# Side-chain swaps in a minibinder against nascent polypeptide-associated complex protein

The target is the nascent polypeptide-associated complex protein from Desulfurococcaceae.

Target sequence: MIPGLSPRDLKKMLKRMGINVVEIDNVEKVIIVTRDKEITIIEPQVMLFDAGKQKIYQIVAEEVEEEKRALGEEKEEIEISEEDVLFVAEQAGVSPDEAREALIKAKGDLAEAILLLKEEKKN

Starting binder sequence: SPSAFERWIEEEMKKYPPSEKLRKQMEGLLENLRDARRRYAETGDKEDLIKINLLRFLLWFLIQIVKEAAASGGGSAEAAAEEAEA

Here is the predicted structure of the unmutated complex.
């Protein structure tokens, strides 16, 4: 039977492995900026796991919403089949590569992709 | 029921088996993690949330040590982890 481990016990185990755990106080916010979006976390608890050559910042939010924001699995993936690409290419009189790009812009909408391509051709 | 993280740890331990001593230590840490997760789900106690996050980091770190030992064919980092947890 292993007795329950306290946070202090766990920090001691990590320290024996060369990892200093530092709680960073008074954090007003953490901002994560990507090319496509900005994520702002207000007043999180922040812990630093410092192994010398590597520093890992762990953000503990009061709300569970960060799990909901694991949007890397967003359903904005556009399923574009080769059948759709060939159809658009034939209808718009363009290469399959051009048709694929238009379908991506149109988020998989065949009619919109064809319209985009026809507008480009007239101009 | 185990979280996706706990399942990942268990699968990694099968792919890269730690020493018997370290395996027993990691299994104990997984049990502590499950207990803390259960208590946090029931009570919302912030101390249990802190425990959960410390345990997840420790288990992740131990997996990296085991994988490094397997890649190098040596067990020196693994032996050091066993000493630190004792």
């Amino acid at each position: 039977m292993i007795p329950g481990l306290s946070p202090r016990d766990l920090k001691k185990m990590l320290k024996r492995m060369g990892i200093n755990v530092v709680e960073i106080d008074n954090v007003e916010k953490v901002i994560i900026v990507t090319r496509d979006k900005e994520i702002t976390i207000i007043e999180p608890q922040v812990m630093l796991f410092d192994a010398g050559k590597q520093k890992i910042y762990q953000i503990v939010a009061e709300e569970v919403e960060e799990e909901k924001r694991a949007l890397g699995e967003e359903k904005e993936e556009i399923e574009i089949s080769e059948e759709d690409v060939l159809f658009v290419a034939e209808q718009a009189g363009v290469s399959p590569d051009e048709a694929r790009e238009a379908l991506i812009k149109a988020k998989g909408d065949l009619a919109e992709a064809i319209l985009l391509l026809k507008e480009e051709k007239k101009n | 029921s185990p979280s996706a993280f706990e399942r990942w740890i268990e699968e990694e331990m099968k792919k890269y088996p730690p020493s018997e001593k370290l395996r027993k230590q990691m299994e104990g840490l997984l049990e502590n993690l499950r207990d803390a997760r259960r208590r946090y789900a029931e009570t919302g106690d912030k101390e249990d949330l802190i425990k959960i996050n410390l345990l997840r980091f420790l288990l992740w770190f131990l997996i990296q040590i085991v994988k490094e030992a397997a890649a190098s064919g040596g067990g020196s980092a693994e032996a050091a982890a066993e000493e630190a947890e004792a």

All structures and binding outcomes described here are computed rather than measured.

## L49M + L62V

Benchmarked against the parent, meaning the best design so far, the L49M + L62V mutant ranks about equally for predicted binding. Both positions lie in binder helix 3, where L49 rests against target V60 and L62 against target M17. The new methionine only grazes target Q45, and the shorter valine hardly reaches M17, suggesting that neither original contact is essential. The starting design remains the parent.

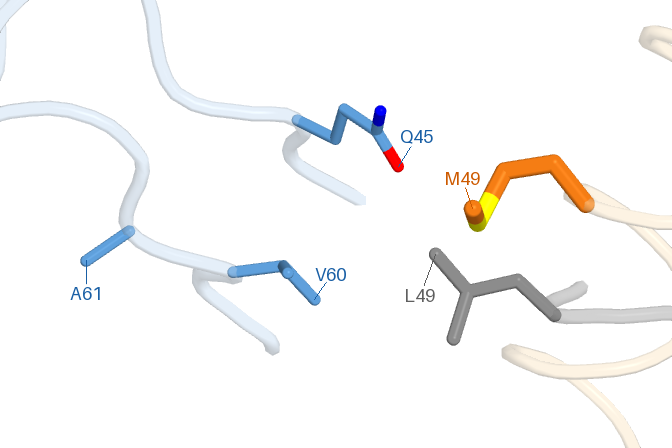
Close-up of L49M, with the old side chain in gray, the new one in orange, and target Q45, V60 and A61 in blue. Each close-up shows one of several predicted models, with close polar atoms joined by dashes; the text goes by what most predictions agree on, which may be fewer bonds.

## L55F

L55F, when compared with the parent, produces looser predicted binding. Leucine and phenylalanine both meet target L10 from helix 3, but elsewhere binder N32 loses its packing and hydrogen bond with target L5, and binder A84 stops packing against target R16. The bulkier ring may shift the fit at the expense of these contacts.

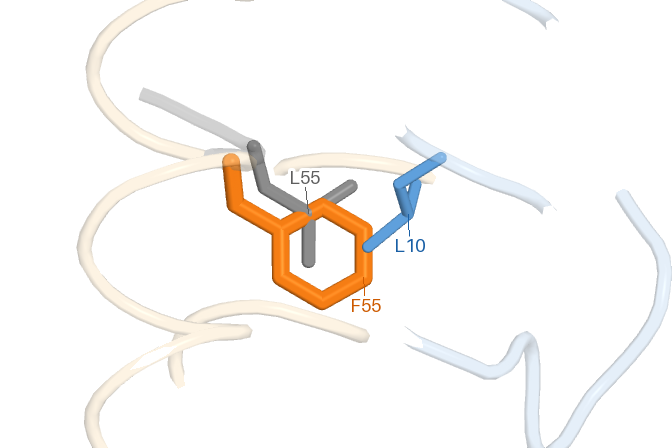
L55F beside target L10.

## K51W + L54W

The computed verdict on K51W + L54W is greatly reduced binding. In the parent's helix 3, K51 only brushes target L5 and L10, whereas L54 sits in a largely nonpolar pocket formed by target P7, L10, K11, V21, M47 and F49. The mutant cannot be placed reliably on the target. Tryptophan plausibly overfills the pocket, although the swap at 51 may share the blame.

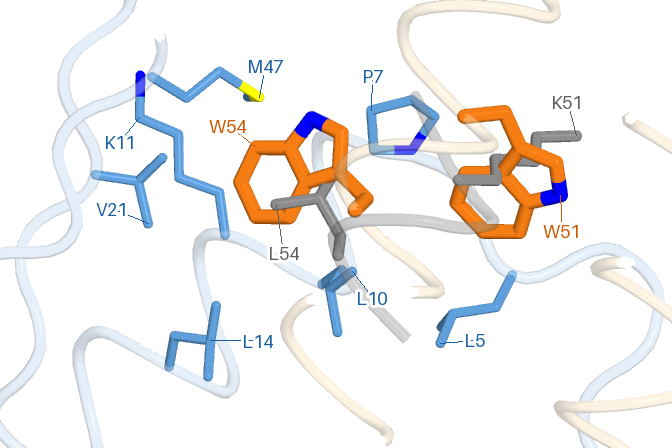
L54W and K51W among target L5, P7, L10, K11, L14, V21 and M47.

## L54M + A81W

L54M + A81W is predicted to give a poorer binder than the parent. The flexible methionine stays in the pocket but loses target V21 and F49. In helix 4, tryptophan lies against target M17, which alanine scarcely reaches. Binder K51 also gains target S6, while binder E85 loses target M13. A less complete pocket fit could explain the decline, but neither swap is tested alone.

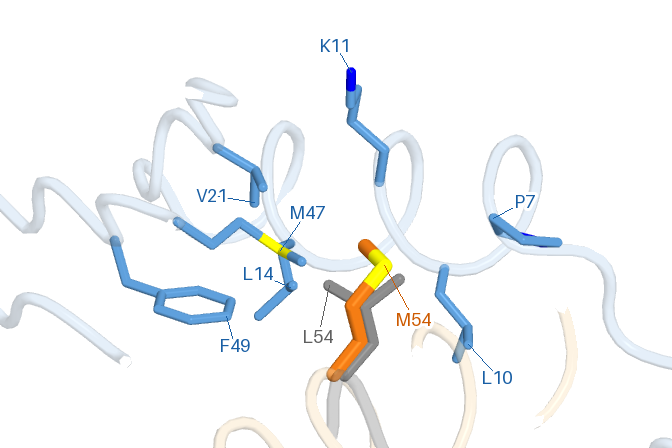
L54M among target P7, L10, K11, L14, V21, M47 and F49.

## I50R + L54W

Think of I50R + L54W as a large downgrade to predicted binding. Binder I50, in helix 3, ordinarily lies against target P7, next to the pocket holding binder L54. With a charge at one position and a large ring at the other, no dependable complex emerges. Both mutants carrying W54 fare alike, which implicates crowding without clearing the arginine.

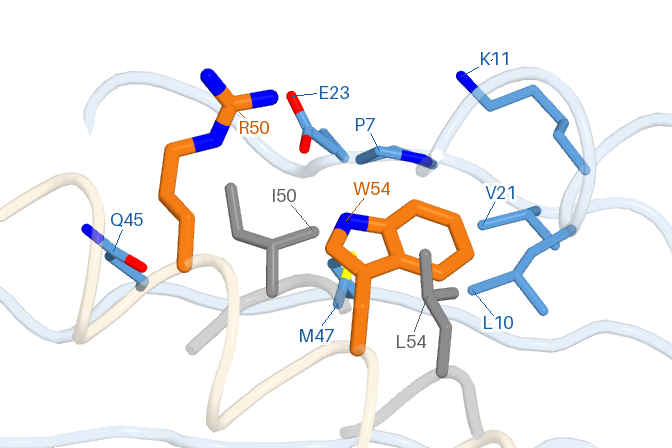
L54W and I50R with target P7, L10, K11, V21, E23, Q45 and M47.

## F57A

On this prediction, F57A would make binding little different. The helix 3 phenylalanine spans target L14, I19, F49 and I56, of which alanine retains only F49. Its neighbors appear to compensate: binder W60 picks up target Q54, and binder F61 trades target M17 for A51 and I56. A well-connected residue is therefore not always indispensable.

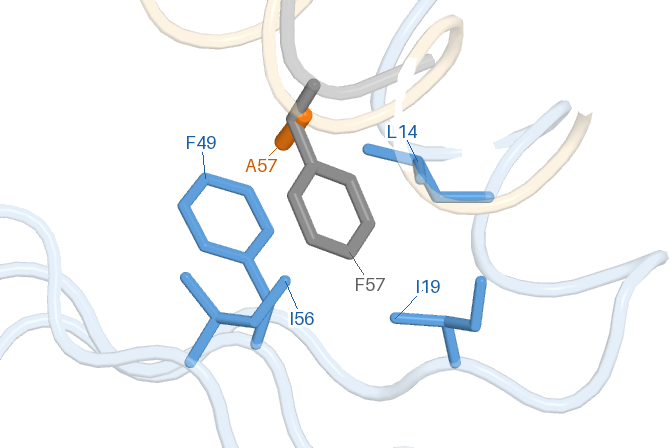
F57A facing target L14, I19, F49 and I56.

## N32E + W60F

Measured against the parent in silico, N32E + W60F ranks about equally for predicted binding. In helix 2, N32 touches target L5 and hydrogen-bonds to its backbone, whereas glutamate merely skims target I2 through L5. In helix 3, W60 leans on target I56, while the smaller phenylalanine finds no consistent partner. The contacts do not explain why these losses cost so little.

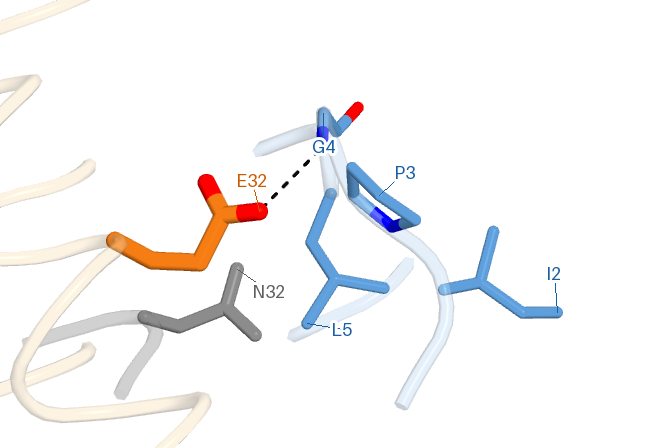
N32E near target I2, P3, G4 and L5.

## L54K + F57H

Compared with the parent, L54K + F57H produces far looser modelled binding. The swaps put polar side chains into the pocket around target L10 and M47 and onto the adjoining patch at target L14 and I56, leaving the binder's placement uncertain. Burying the lysine charge is a likely penalty, though histidine may contribute.

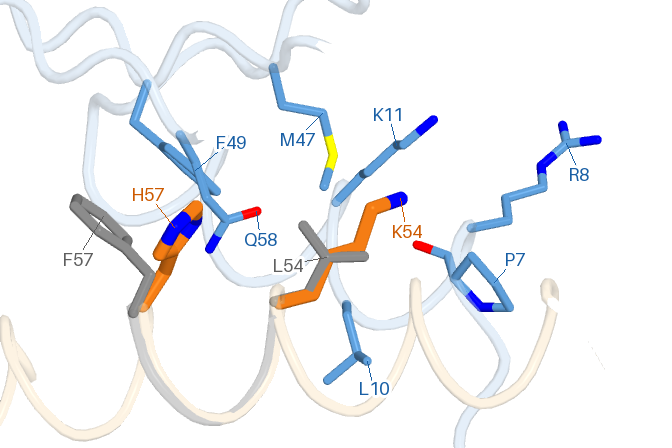
L54K and F57H laid onto the parent's pose, with target P7, R8, L10, K11, M47, F49 and Q58.

## F57L

The verdict on F57L is reduced predicted binding. Leucine replaces the ring covering target L14, I19, F49 and I56, and no trustworthy bound arrangement results. Because alanine is tolerated here, lost size or aromaticity cannot be the whole reason. Leucine's particular shape may fit poorly, but the contacts leave this unresolved.

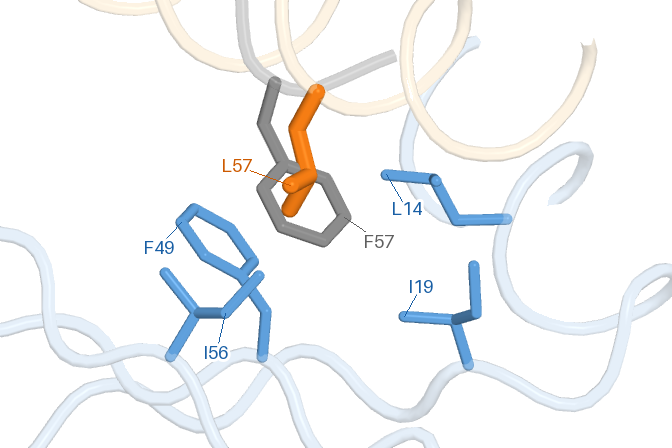
F57L with target L14, I19, F49 and I56.

## G28A + L54I

G28A + L54I is expected to bind on par with the parent. Position 28, in helix 2, exchanges a glancing contact with target I2 for one with target M1. Isoleucine at 54 keeps the pocket contacts except target F49, and binder I50 gains target E23. The pocket seems able to accept another branched aliphatic residue of the same size.

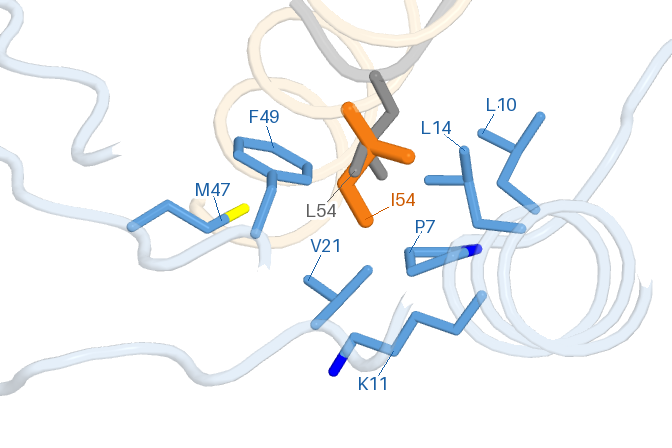
L54I among target P7, L10, K11, L14, V21, M47 and F49.

## F57V

Think of F57V as a neutral swap for predicted binding. Like alanine, valine keeps only target F49, and binder F61 again moves from target M17 to A51 and I56, while binder L54 loses target V21. Small residues at 57 may leave room for an adjustment that leucine does not permit.

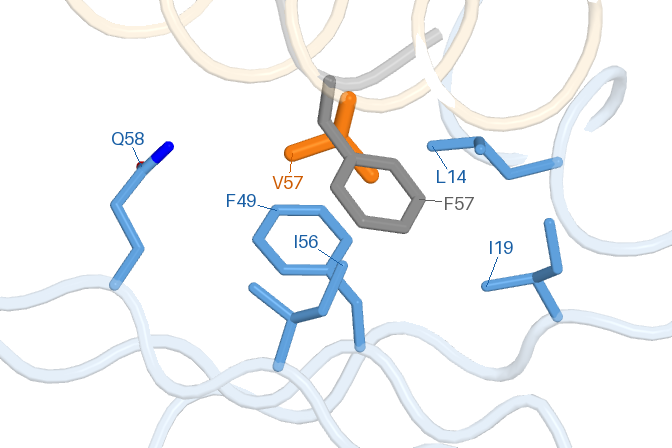
F57V facing target L14, I19, F49, I56 and Q58.

## L55K

On this prediction, L55K would make binding weaker. The parent's leucine lies against target L10, whereas the lysine mutant has no well-defined position on the target. Together with L55F, this suggests that the site prefers a nonpolar side chain of moderate size. No swap has been carried forward up to this point.

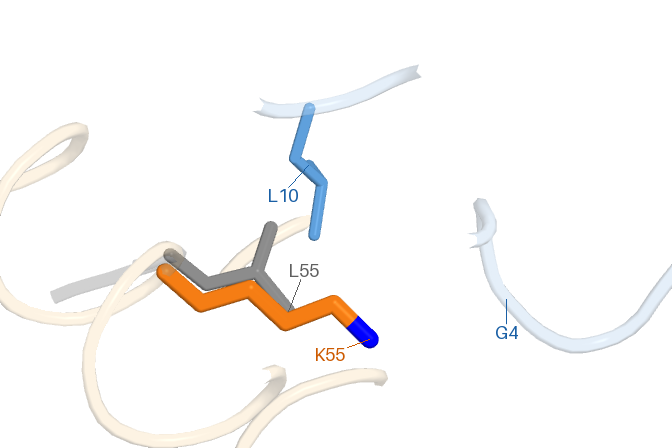
L55K near target G4 and L10.

## K46R + N53Q

Benchmarked against the parent, K46R + N53Q ranks higher for predicted binding. In helix 3, position 46 exchanges a salt bridge with target E62 for a hydrogen bond to target Q45. Glutamine at 53 preserves asparagine's packing and backbone hydrogen bond with target Q58, adds a further hydrogen bond there, and reaches target M47 and V60. Its greater reach across the target's strands plausibly helps, although the swaps are not separated. Both enter the new parent.

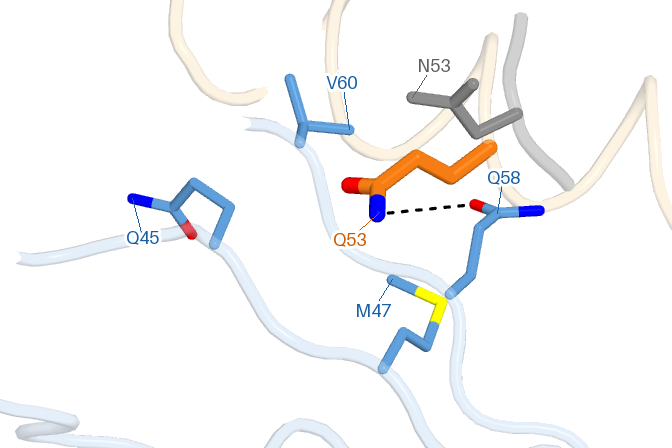
N53Q with target Q45, M47, Q58 and V60.

## F61N

F61N, when compared with the new parent, produces looser predicted binding. The helix 3 ring covers target M17 and I19, which the small, polar asparagine hardly touches. Binder Q53 also loses its backbone hydrogen bond to target Q58, and binder W60 and A84 lose target I56 and M17, respectively. New contacts from binder I50 to target M47 and binder A86 to target R16 apparently cannot compensate.

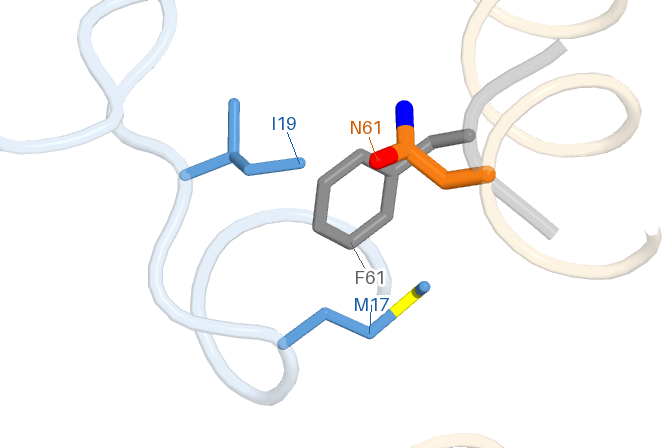
F61N beside target M17 and I19.

## E83M

The computed verdict on E83M is essentially unchanged binding. This helix 4 glutamate only grazes target R16, and methionine makes no lasting contact, so its nonpolar surface probably goes unused. Binder A84 loses its backbone hydrogen bond to target R16 and binder E85 loses target M13, without evident cost. The parent keeps E83.

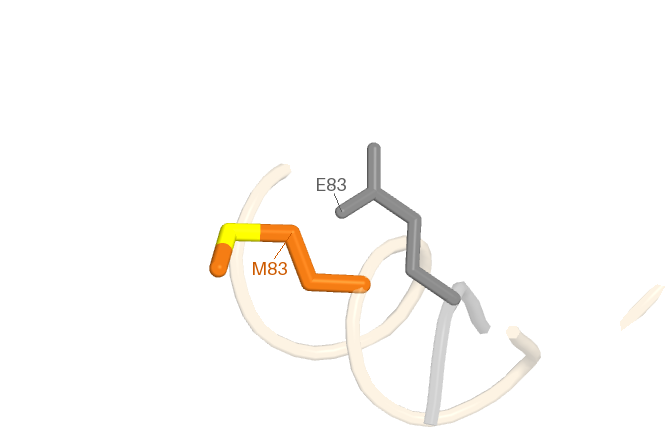
E83M, with no target residue close enough to be drawn.

## E85L

E85L is predicted to give a better binder than the parent. Glutamate at this helix 4 position touches target M13, whereas leucine engages both M13 and M17. Binder A86 gains a backbone hydrogen bond to target R16, though binder L58 loses target M13. The methionines on this target helix probably suit a hydrocarbon side chain better than a carboxylate. E85L joins K46R + N53Q in the parent.

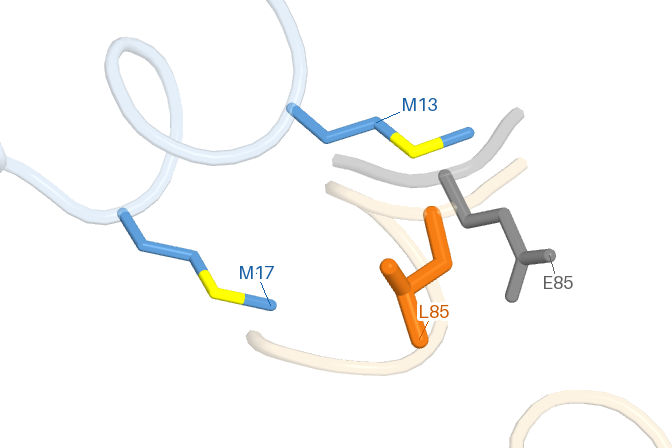
E85L beside target M13 and M17.

## L58K + L85M

Think of L58K + L85M as a large downgrade to modelled binding. In helix 3, L58 meets target L14 and M17, while lysine meets M13 and L14. Methionine at 85 only skims target I2 and M13, and binder N32 loses its hydrogen bond to the target L5 backbone. Introducing a charge here while withdrawing both side chains from target M17 probably spoils the nonpolar cluster, though each swap's share is unknown.

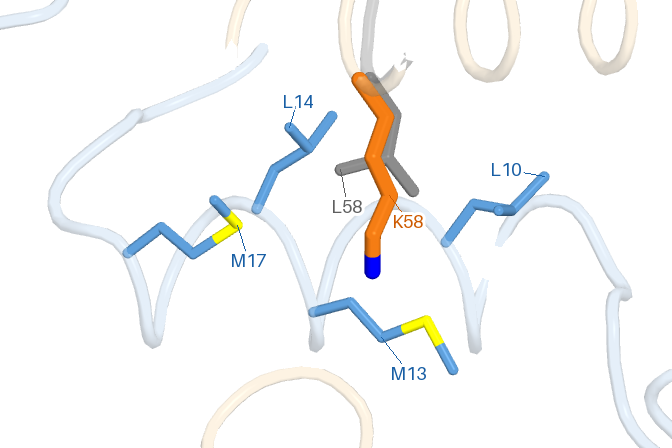
L58K among target L10, M13, L14 and M17.

## L54I + A84V

On this prediction, L54I + A84V would make binding weaker. Isoleucine this time loses target P7. In helix 4, valine adds target M13 but lacks alanine's backbone hydrogen bond to target R16. Binder A86 also loses its bond to R16 and binder L62 leaves target M17, while binder I50 gains target E23 and M47. The earlier tolerance of L54I points toward valine, which suits helices less well than alanine, but the different parent makes this inference uncertain.

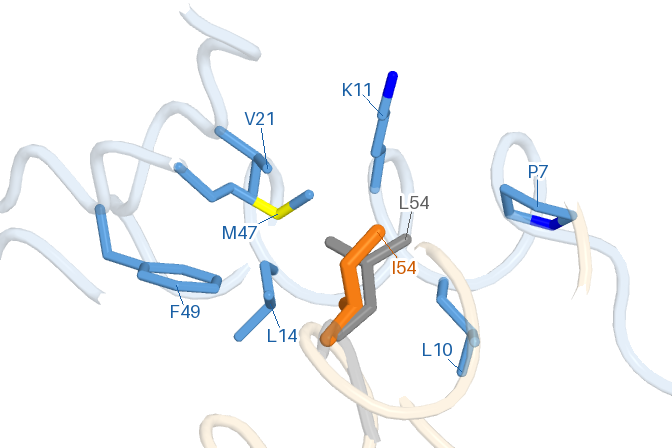
L54I with target P7, L10, K11, L14, V21, M47 and F49.

## R46K + Q53M

Set against the parent, R46K + Q53M ranks higher for predicted binding. The restored lysine only brushes target Q45, giving up arginine's hydrogen bond. Methionine at 53 loses glutamine's extra hydrogen bond to target Q58 but keeps the backbone one, and lies across target Q45 as well as M47, Q58 and V60. Binder I50 gains target M47, and binder K51 loses target S6. Broader nonpolar packing seems to outweigh the lost polar contacts, and both swaps are kept.

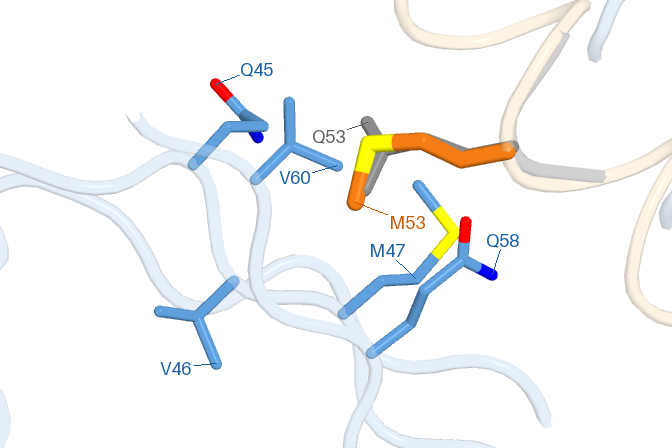
Q53M with target Q45, V46, M47, Q58 and V60.

## The resulting design: N53M + E85L

The best design overall differs from the start only by N53M + E85L, since position 46 has returned to lysine. Its predicted binding is far better than that of the start, and its interface is modelled with confidence.

Final binder sequence: SPSAFERWIEEEMKKYPPSEKLRKQMEGLLENLRDARRRYAETGDKEDLIKIMLLRFLLWFLIQIVKEAAASGGGSAEAAAEEALA

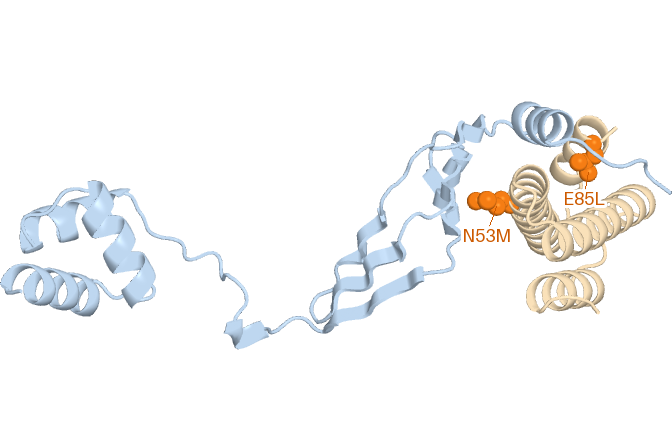
The whole final complex, with the target in pale blue, the binder in pale orange, and side chains that differ from the start as orange spheres.

The predictions favor a binder that presents a largely nonpolar face along helix 3. At its center, position 54 suits leucine, with isoleucine tolerated in one pairing. Position 53 favors a long side chain that can lie across target M47, Q58 and V60 while keeping the backbone hydrogen bond to Q58, and the best design uses methionine. Binder L55 covers target L10, and binder L58 and F61 cover the patch formed by target L14, M17 and I19. From helix 4, leucine at 85 extends this cover to target M13 and M17, while alanine at 84 retains a backbone hydrogen bond to target R16.

Binder positions 28, 32, 49, 60, 62 and 83 accept the swaps tried without predicted gain, and position 57 accepts alanine or valine but not leucine. The predictions argue against phenylalanine or lysine at 55 and asparagine at 61. The largest predicted losses, all from paired swaps, accompany tryptophan or lysine at 54 and lysine at 58, which makes excess bulk and buried charge in the nonpolar core the main things to avoid.